# Tuning a minibinder against molybdenum cofactor cytidylyltransferase

The starting design was a 93-residue minibinder that laid two helices against molybdenum cofactor cytidylyltransferase from Chitinophaga. All structures and changes in binding described here were computed, not measured.

Target sequence: MTGIIILAAGASQRLGQPKQLLPFRGSTLLGKITSTAIESNIGPVLVTLGAFAEQVKPALASLHCKVTVNHHWEAGMGNTVAFGVTEFLRIYTNVSKLFLLVCDQPFIDARLLHRMQALRSPIVACRYEYNIGTPALFSEPYFAALQALQGSTGAKKLLTTHKDQVATIDFPEGIIDIDTIKDYHELLAQ

Starting binder sequence: SPDAERDAEAIERYLIWLVVLHKKVREFVAEKRASGMGGASPEELARRARERFGPQADQFDASLREHASPSMSEEIIRELIAQKDAVFRRGAQ

Backbone model:
């Protein structure tokens, strides 16, 4: 089966609020991306928290997902990915593929995830500008490499290392974060 | 209507991206001026910015068409694309 891991362990804040809790389309940033993942009907959803975990958890309380906390989130994105993959594989058996999503790409939608799942490559990643990155879909041969990630190096290292095994799908909106959306709305208010 | 809401969302996504593009063009132009092109005209810098960012910008045109409803006005799409072209000129000033 295919699982979905949402990486939401970061310590970024805006005006004293964790970035995960910023308002977006009638919900929070994290709430909306998590709902999108659940509504895709691809498979089980695990949200990996870290910084501000107790403050952030209530945004997920009504959602049909599992939540885990990486208490070592300060070690970096690689540590958080390794932790989230390890926790997913502990909870669920017969896992053939794993999606890695970050909560700071608010325009991720179910259509994108289904298009990625339809590709037959061992690794599927998104292309935006000159970058290849999240959302990314890894098949089972790469789970050990994900679990071995350390420090600040995220899953992108595996995308570059295994470039010959990566299919890409265009996701130009992947460069748009919540800050960009807020800047746009501020310009309209002027 | 569902089509009107879908179209409004597609337009908003495109306009938000134009904010990103404008910032990238301004940063590119500033870098070129600092690195030995301080005498280049705004028109020349705009042409270089379009060469650098144009292919990625065209992907957003395709995304606009993909996310819009089939009934979305072709005139509105062309006007949005014309705004994209103007961003290169404004960012090079």
């Amino acid at each position: 089966m295919t699982g979905i891991i949402i990486l939401a362990a970061g310590a970024s804040q805006r005006l004293g609020q964790p970035k995960q809790l910023l308002p977006f389309r009638g919900s929070t940033l994290l709430g909306k991306i998590t709902s999108t993942a659940i509504e895709s009907n691809i498979g089980p959803v695990l949200v990996t928290l870290g910084a501000f975990a107790e403050q952030v958890k209530p945004a997920l309380a009504s959602l049909h997902c599992k939540v885990t906390v990486n208490h070592h989130w300060e070690a970096g994105m690689g540590n958080t990915v390794a932790f989230g993959v390890t926790e997913f594989l502990r909870i669920y058996t017969n896992v053939s593929k794993l999606f890695l999503l970050v909560c700071d790409q608010p325009f991720i939608d179910a259509r994108l995830l289904h298009r990625m799942q339809a590709l037959r490559s061992p690794i599927v990643a998104c292309r935006y500008e000159y970058n290849i990155g999240t959302p990314a879909l890894f098949s089972e041969p790469y789970f050990a490499a994900l679990q071995a990630l350390q420090g600040s190096t995220g899953a992108k290292k595996l995308l570059t290392t295994h470039k010959d095994q990566v299919a890409t799908i265009d996701f130009p909106e992947g460069i748009i974060d919540i800050d960009t959306i807020k800047d746009y709305h501020e310009l309209l208010a002027q | 209507s569902p089509d009107a809401e879908r179209d409004a969302e597609a337009i908003e996504r495109y306009l938000i991206w134009l904010v990103v593009l404008h910032k990238k063009v301004r940063e590119f132009v500033a870098e070129k001026r600092a690195s030995g092109m301080g005498g280049a005209s705004p028109e020349e810098l705009a042409r270089r910015a379009r060469e650098r960012f144009g292919p990625q910008a065209d992907q957003f045109d395709a995304s606009l068409r993909e996310h819009a409803s089939p009934s979305m006005s072709e005139e509105i799409i062309r006007e949005l694309i014309a705004q994209k072209d103007a961003v290169f000129r404004r960012g090079a000033q």

The binder's first helix covered a largely hydrophobic surface including target F107, I175, I176, I181 and Y184, flanked by salt bridges. Its second helix ran past target E129, Y130, P172 and E173 to R111 and R115. Each trial made one or more replacements in the parent sequence, the best design up to that point.

## Trial 1: Positions 15 and 56

The first replacements were L to Y at position 15, which lay against target Y184, and Q to Y at position 56, which touched target E129. Judged against the parent sequence, the pair conferred essentially no change in predicted binding and was set aside.

Binder Y56 reached target Y128 and hydrogen-bonded to the backbone of P172. Losses elsewhere, including binder R52's hydrogen bond to target Y130, may have offset this.

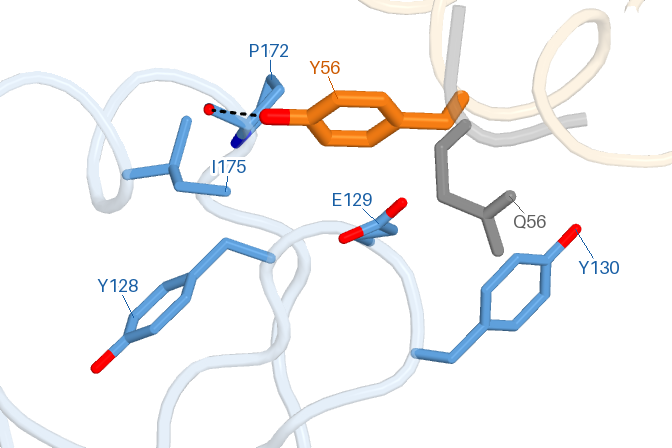
Q to Y at position 56, with the old side chain gray, the new one orange, and target Y128, E129, Y130, P172 and I175 blue. In every panel, a dashed line is a polar contact in that particular model; a bond that most other predictions lack is treated as absent in the text.

## Trial 2: Position 13

Binder R13 rested on target F107 and formed a salt bridge with E173. Following R to H at position 13, the binder was predicted to bind far less tightly, so arginine stayed.

The variant could not be placed reliably on the target. Possibly a short, polar ring substituted poorly for arginine's flexible hydrocarbon stem beside F107.

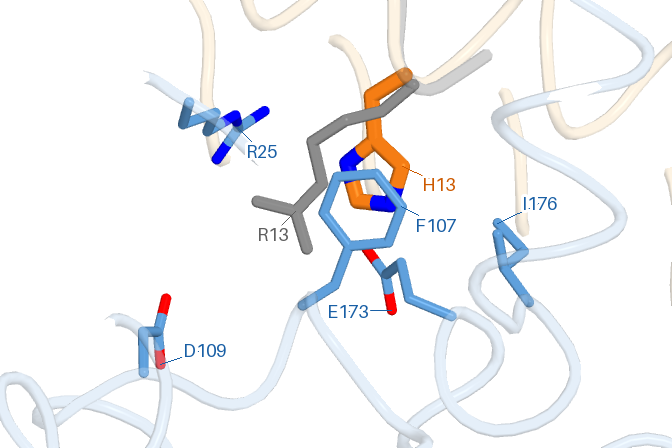
R to H at position 13, near target F107, D109 and E173.

## Trial 3: Positions 16 and 67

This trial combined I to L at position 16 with H to R at position 67. Binder I16 nestled among target I176, I181 and Y184, while H67 only grazed target D109 and E173. With both replacements, the modelled complex seemed more loosely bound, and neither was kept.

No dependable structure emerged to assign blame. Leucine branches differently from isoleucine, which can matter in a close-fitting site.

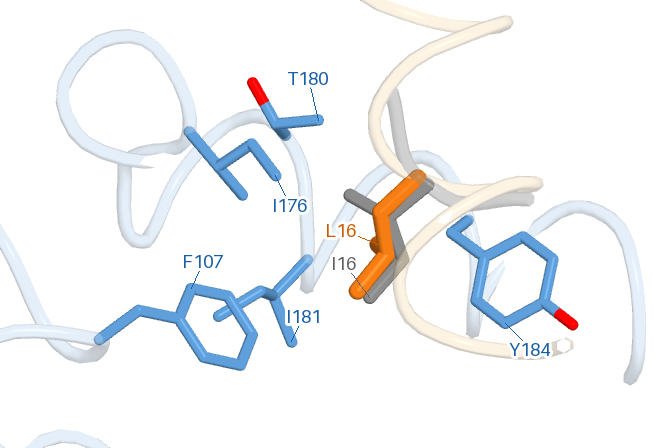
I to L at position 16, among target I176, I181 and Y184.

## Trial 4: Positions 56 and 66

Binder Q56 touched target E129, and binder E66 formed salt bridges with target R111 and R115. When it came to Q to F at position 56 with E to D at position 66, predicted binding got better. Both entered the parent sequence.

Binder F56 added contacts with target P172 and I175, while D66 held target R111 but lost R115. Covering nonpolar surface with a ring plausibly helped, although neither replacement was tested alone.

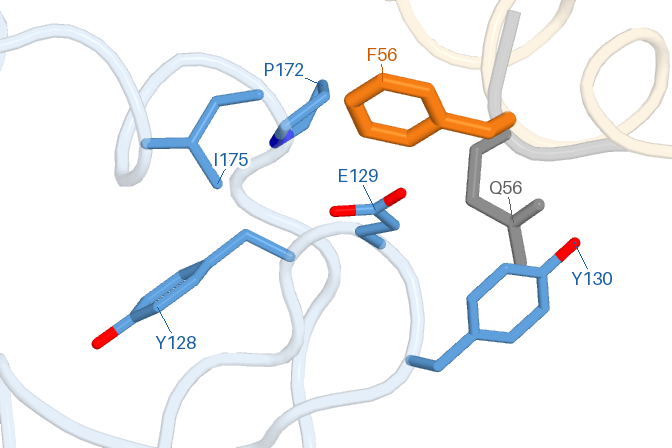
Q to F at position 56, beside target E129, P172 and I175.

## Trial 5: Positions 13, 63 and 66

Next came R to I at position 13, S to W at position 63 and D to R at position 66. Binder R13 touched target F107 and paired with D109 and E173, but sat near the target's positive R25. Binder S63 hydrogen-bonded to target E173, and D66 paired with target R111. Once the binder took on all three, its engagement was predicted to be enhanced, and all were carried forward.

Binder I13 still touched F107, W63 kept the hydrogen bond while covering target P172 and E173, and R66 found no stable partner. Broader packing and less repulsion may have outweighed the lost salt bridges.

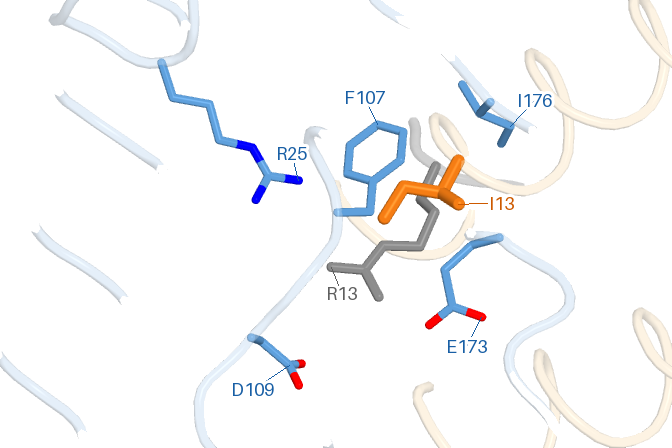
R to I at position 13, near target R25, F107 and E173.

## Trial 6: Position 16

Binder I16 sat among target I176, T180, I181 and Y184. Bearing the I to W replacement at position 16, the binder was predicted to bind far less strongly, and isoleucine was retained.

The modelling gave no trustworthy arrangement of the complex. Tryptophan was probably too bulky for this enclosed position.

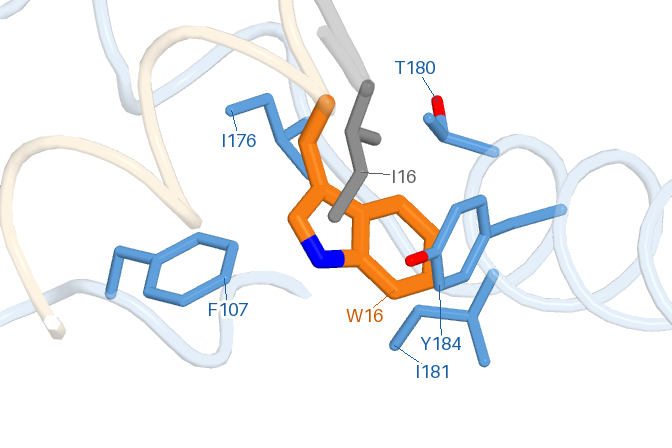
I to W at position 16, among target I176, T180, I181 and Y184.

## Trial 7: Positions 13 and 63

The replacements were I to R at position 13, which touched target F107, and W to S at position 63, which covered target P172 and E173. Judged against the parent sequence, they conferred diminished predicted binding and were dropped.

Binder S63 offered only the hydrogen bond to E173, while R13 and R66 sat near target R25 and R111, respectively. This suggested that I13, W63 or both had contributed to the gain in trial 5.

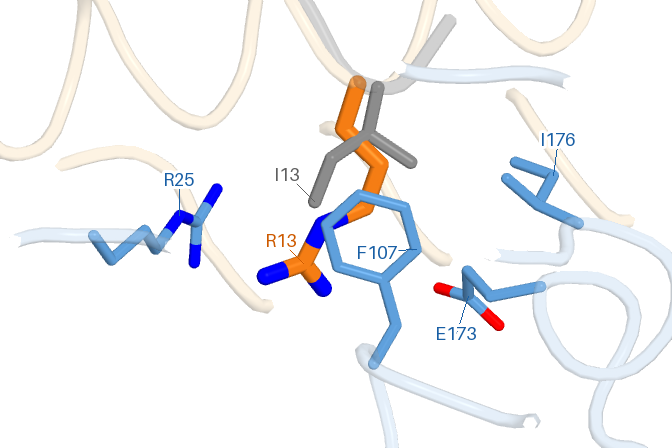
I to R at position 13, near target R25, F107 and E173.

## Trial 8: Position 9

Binder E9 formed a salt bridge with target R25. Following E to K at position 9, the binder was expected to bind less tightly, so glutamate remained.

Lysine made no lasting contact with the target. Reversing the charge most likely removed a useful attraction.

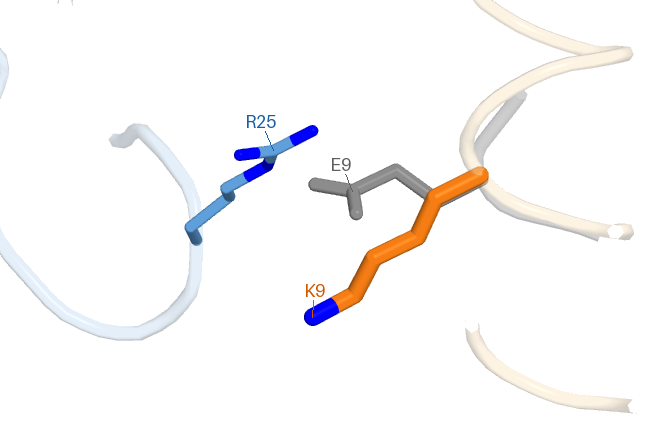
E to K at position 9, with target R25.

## Trial 9: Position 17

Binder W17 only brushed target P172, I175 and I176. With W to L at position 17, the modelled complex seemed more tightly bound, and leucine joined the parent sequence.

Binder L17 settled onto target P172 and I176. Its neighbours shifted too: I16 traded target T180 and I181 for F107, and V19 reached target L187. The smaller side chain may have let the helix seat better.

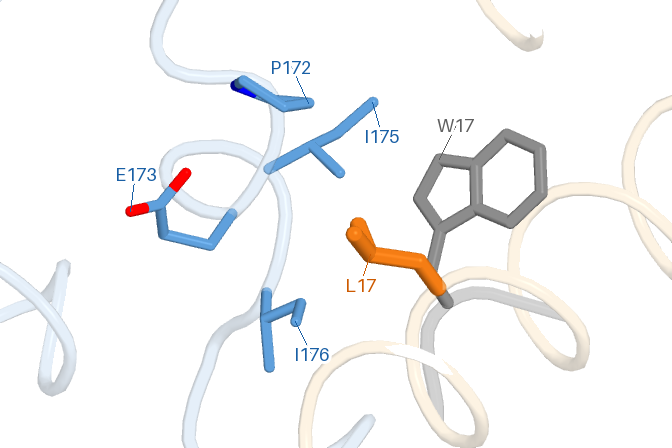
W to L at position 17, beside target P172, I175 and I176.

## Trial 10: Position 24

Binder K24 formed a salt bridge with target E129. When it came to K to R at position 24, predicted binding stayed about where it was, and lysine was kept.

Arginine made the same bridge, suggesting that either positive side chain could serve.

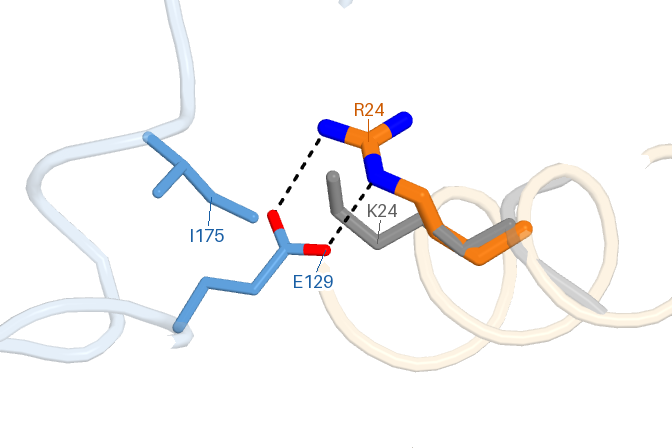
K to R at position 24, near target E129 and I175.

## Trial 11: Position 67

Binder H67 made only glancing contact with target D109, R111 and E173. When the binder took on H to R at position 67, its predicted engagement was preserved, and the parent sequence stood.

Arginine formed salt bridges with target D109 and E173 but approached the positive R111, so attraction and repulsion may have cancelled. This cast suspicion on binder L16 in trial 3, though the parent sequence had since changed.

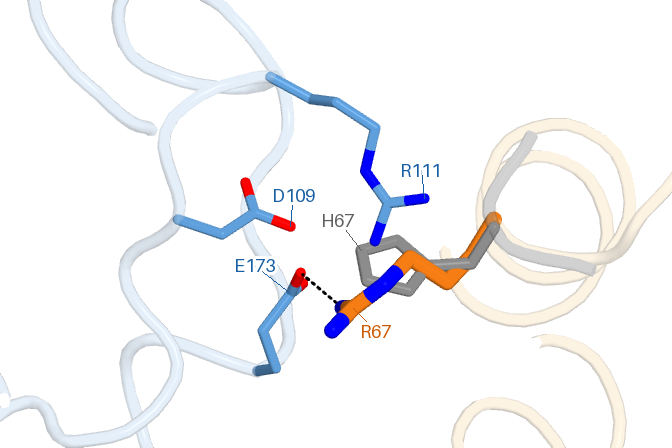
H to R at position 67, near target D109, R111 and E173.

## Trial 12: Positions 16, 20 and 59

This trial combined I to L at position 16, V to Q at position 20 and Q to N at position 59. Binder I16 touched target F107, I176 and Y184, V20 touched target I175, and Q59 lay on target D170 and P172. Bearing these replacements, the binder was predicted to bind less strongly, and none was adopted.

Binder L16 added contacts and Q20 hydrogen-bonded to target T180 and the I175 backbone, while N59 nearly lost its partners. Burying a polar amide costs its interactions with water, so new hydrogen bonds need not help, but any of the replacements could have been responsible.

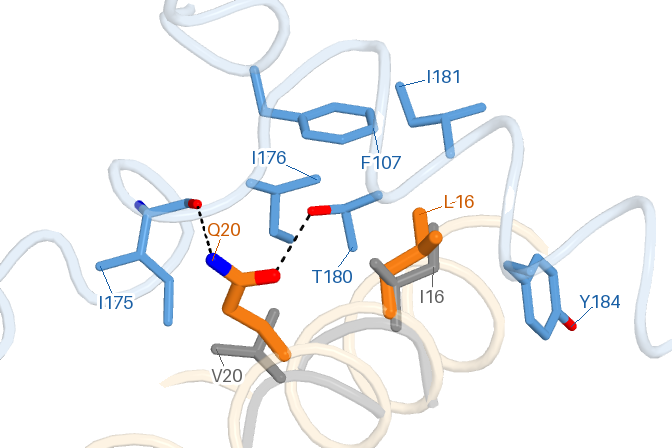
I to L at position 16 and V to Q at position 20, near target I175, I176, T180 and Y184.

## Trial 13: Position 56

The replacement was F to K at position 56, where the ring lay across target E129, P172 and I175. Judged against the parent sequence, it conferred diminished predicted binding and was discarded.

Lysine left those partners for target Y130, and binder Q59 lost target P172. Reduced cover around that proline probably contributed.

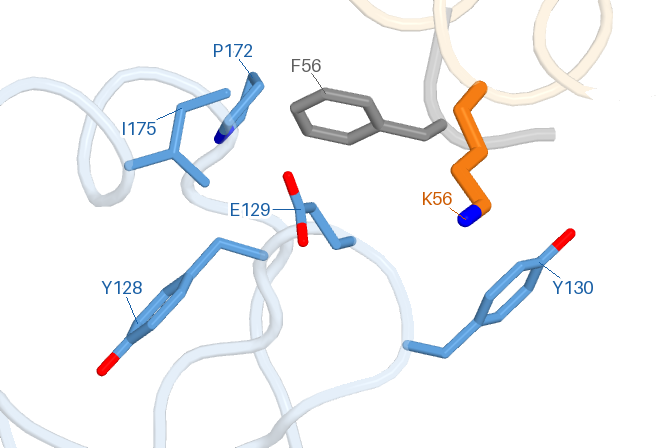
F to K at position 56, beside target E129, Y130, P172 and I175.

## Trial 14: Positions 6, 53 and 60

Binder R6 sat near the like-charged target R111, F53 skimmed target E129 and Y130, and F60 rested on target P172. Following R to Y at position 6, F to Y at position 53 and F to W at position 60, the binder was expected to bind less tightly. None was kept.

Binder Y6 hydrogen-bonded to target R111, Y53 stayed peripheral, and W60 held target P172, although Q59 lost it. These contacts did not clearly explain the decline.

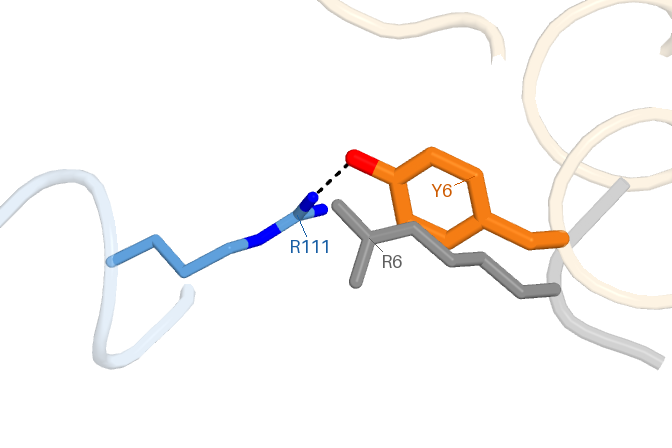
R to Y at position 6, with target R111.

## Trial 15: Position 59

Binder Q59 lay against target D170 and P172. With Q to L at position 59, the modelled complex seemed about as tightly bound, leaving the parent sequence unchanged.

Leucine touched the same residues, implying that glutamine's polar tip was dispensable.

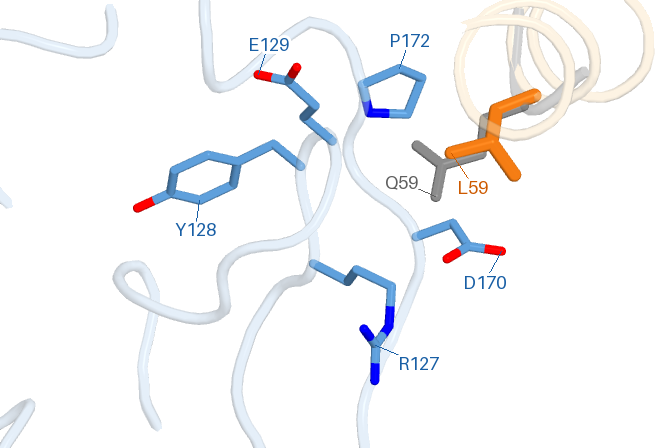
Q to L at position 59, near target R127, D170 and P172.

## Trial 16: Positions 56 and 63

Binder F56 touched target E129, P172 and I175, and binder W63 covered target P172 and E173. When it came to F to K at position 56 with W to F at position 63, predicted binding stayed roughly level. Neither was carried forward.

Binder K56 now hydrogen-bonded to the backbone of target E129, F63 touched only target E173, and H67 hydrogen-bonded to target R111. The new bonds may have compensated for lost packing. Set beside trial 13, lysine's cost appeared to depend on its surroundings.

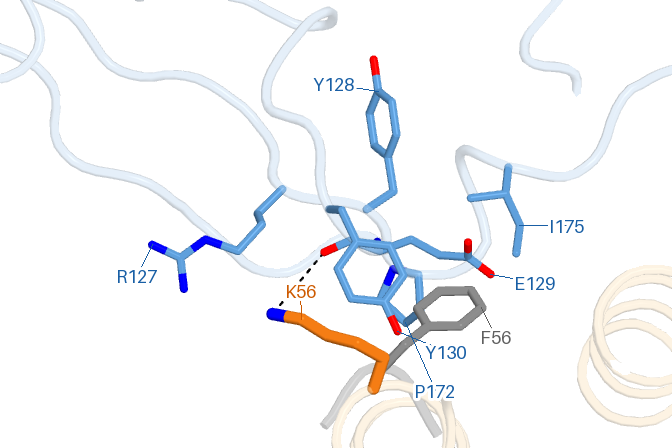
F to K at position 56, near target E129, Y130 and P172.

## Trial 17: Position 59

Binder Q59 still rested on target D170 and P172. When the binder took on Q to M at position 59, its predicted engagement was enhanced, and methionine entered the parent sequence.

Binder M59 kept both partners and reached target R127. Its long, unbranched, nonpolar side chain probably fitted this surface better than glutamine or leucine.

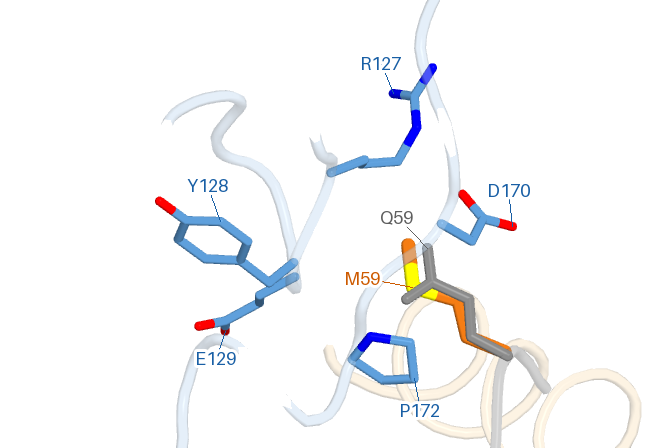
Q to M at position 59, near target R127, D170 and P172.

## Trial 18: Position 59

Binder M59 spanned target R127, D170 and P172. Bearing the M to N replacement at position 59, the binder was predicted to bind less strongly, so methionine stayed.

Asparagine lost R127 and scarcely reached the others, and binder F56 slipped off target P172. The new side chain was probably too short and polar.

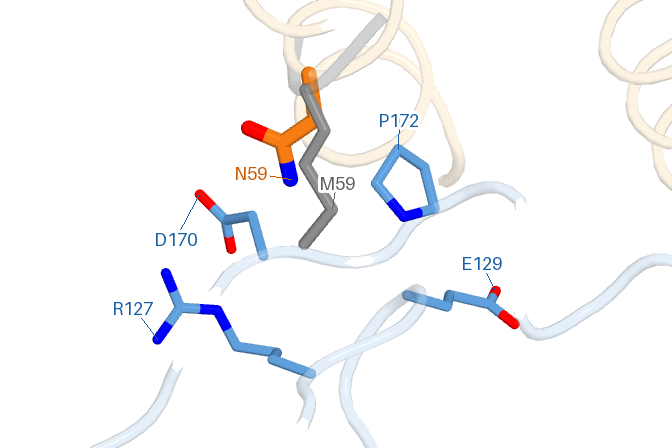
M to N at position 59, near target R127, D170 and P172.

## The resulting design

The best design came from trial 17 and was predicted to bind far better than the start, from which it differed by carrying I13, L17, F56, M59, W63 and R66.

Final binder sequence: SPDAERDAEAIEIYLILLVVLHKKVREFVAEKRASGMGGASPEELARRARERFGPFADMFDAWLRRHASPSMSEEIIRELIAQKDAVFRRGAQ

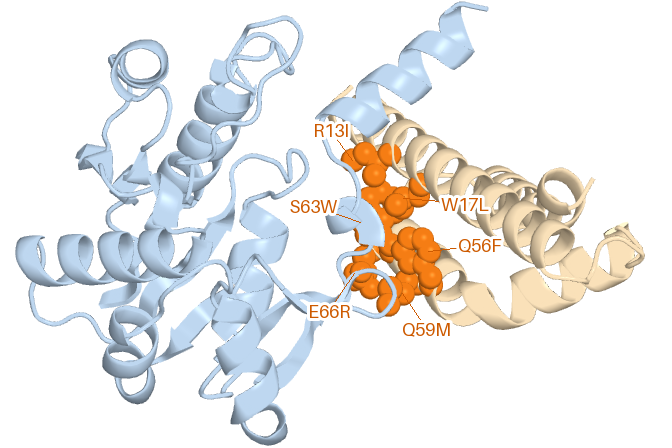
The whole final complex, with the target pale blue, the binder pale orange and side chains that differ from the start as orange spheres.

## What this target wants from a binder

On the first helix, the predictions favored medium-sized aliphatic side chains: binder I13 on target F107, I16 among target F107, I176 and Y184, and L17 on target P172 and I176. At the edges, they favored glutamate at position 9 facing target R25, and accepted lysine or arginine at position 24 facing target E129.

On the second helix, they favored surrounding target P172 with aromatic rings at binder positions 56, 60 and 63, plus a methionine at 59 long enough to reach target R127. Binder R66 was never shown to help by itself.

The predictions argued against tryptophan at binder position 16 or 17, histidine at 13, lysine at 9, asparagine at 59 and lysine alone at 56, with weaker evidence against leucine at 16. Overall, they favored well-fitted nonpolar packing more consistently than additional hydrogen bonds or salt bridges.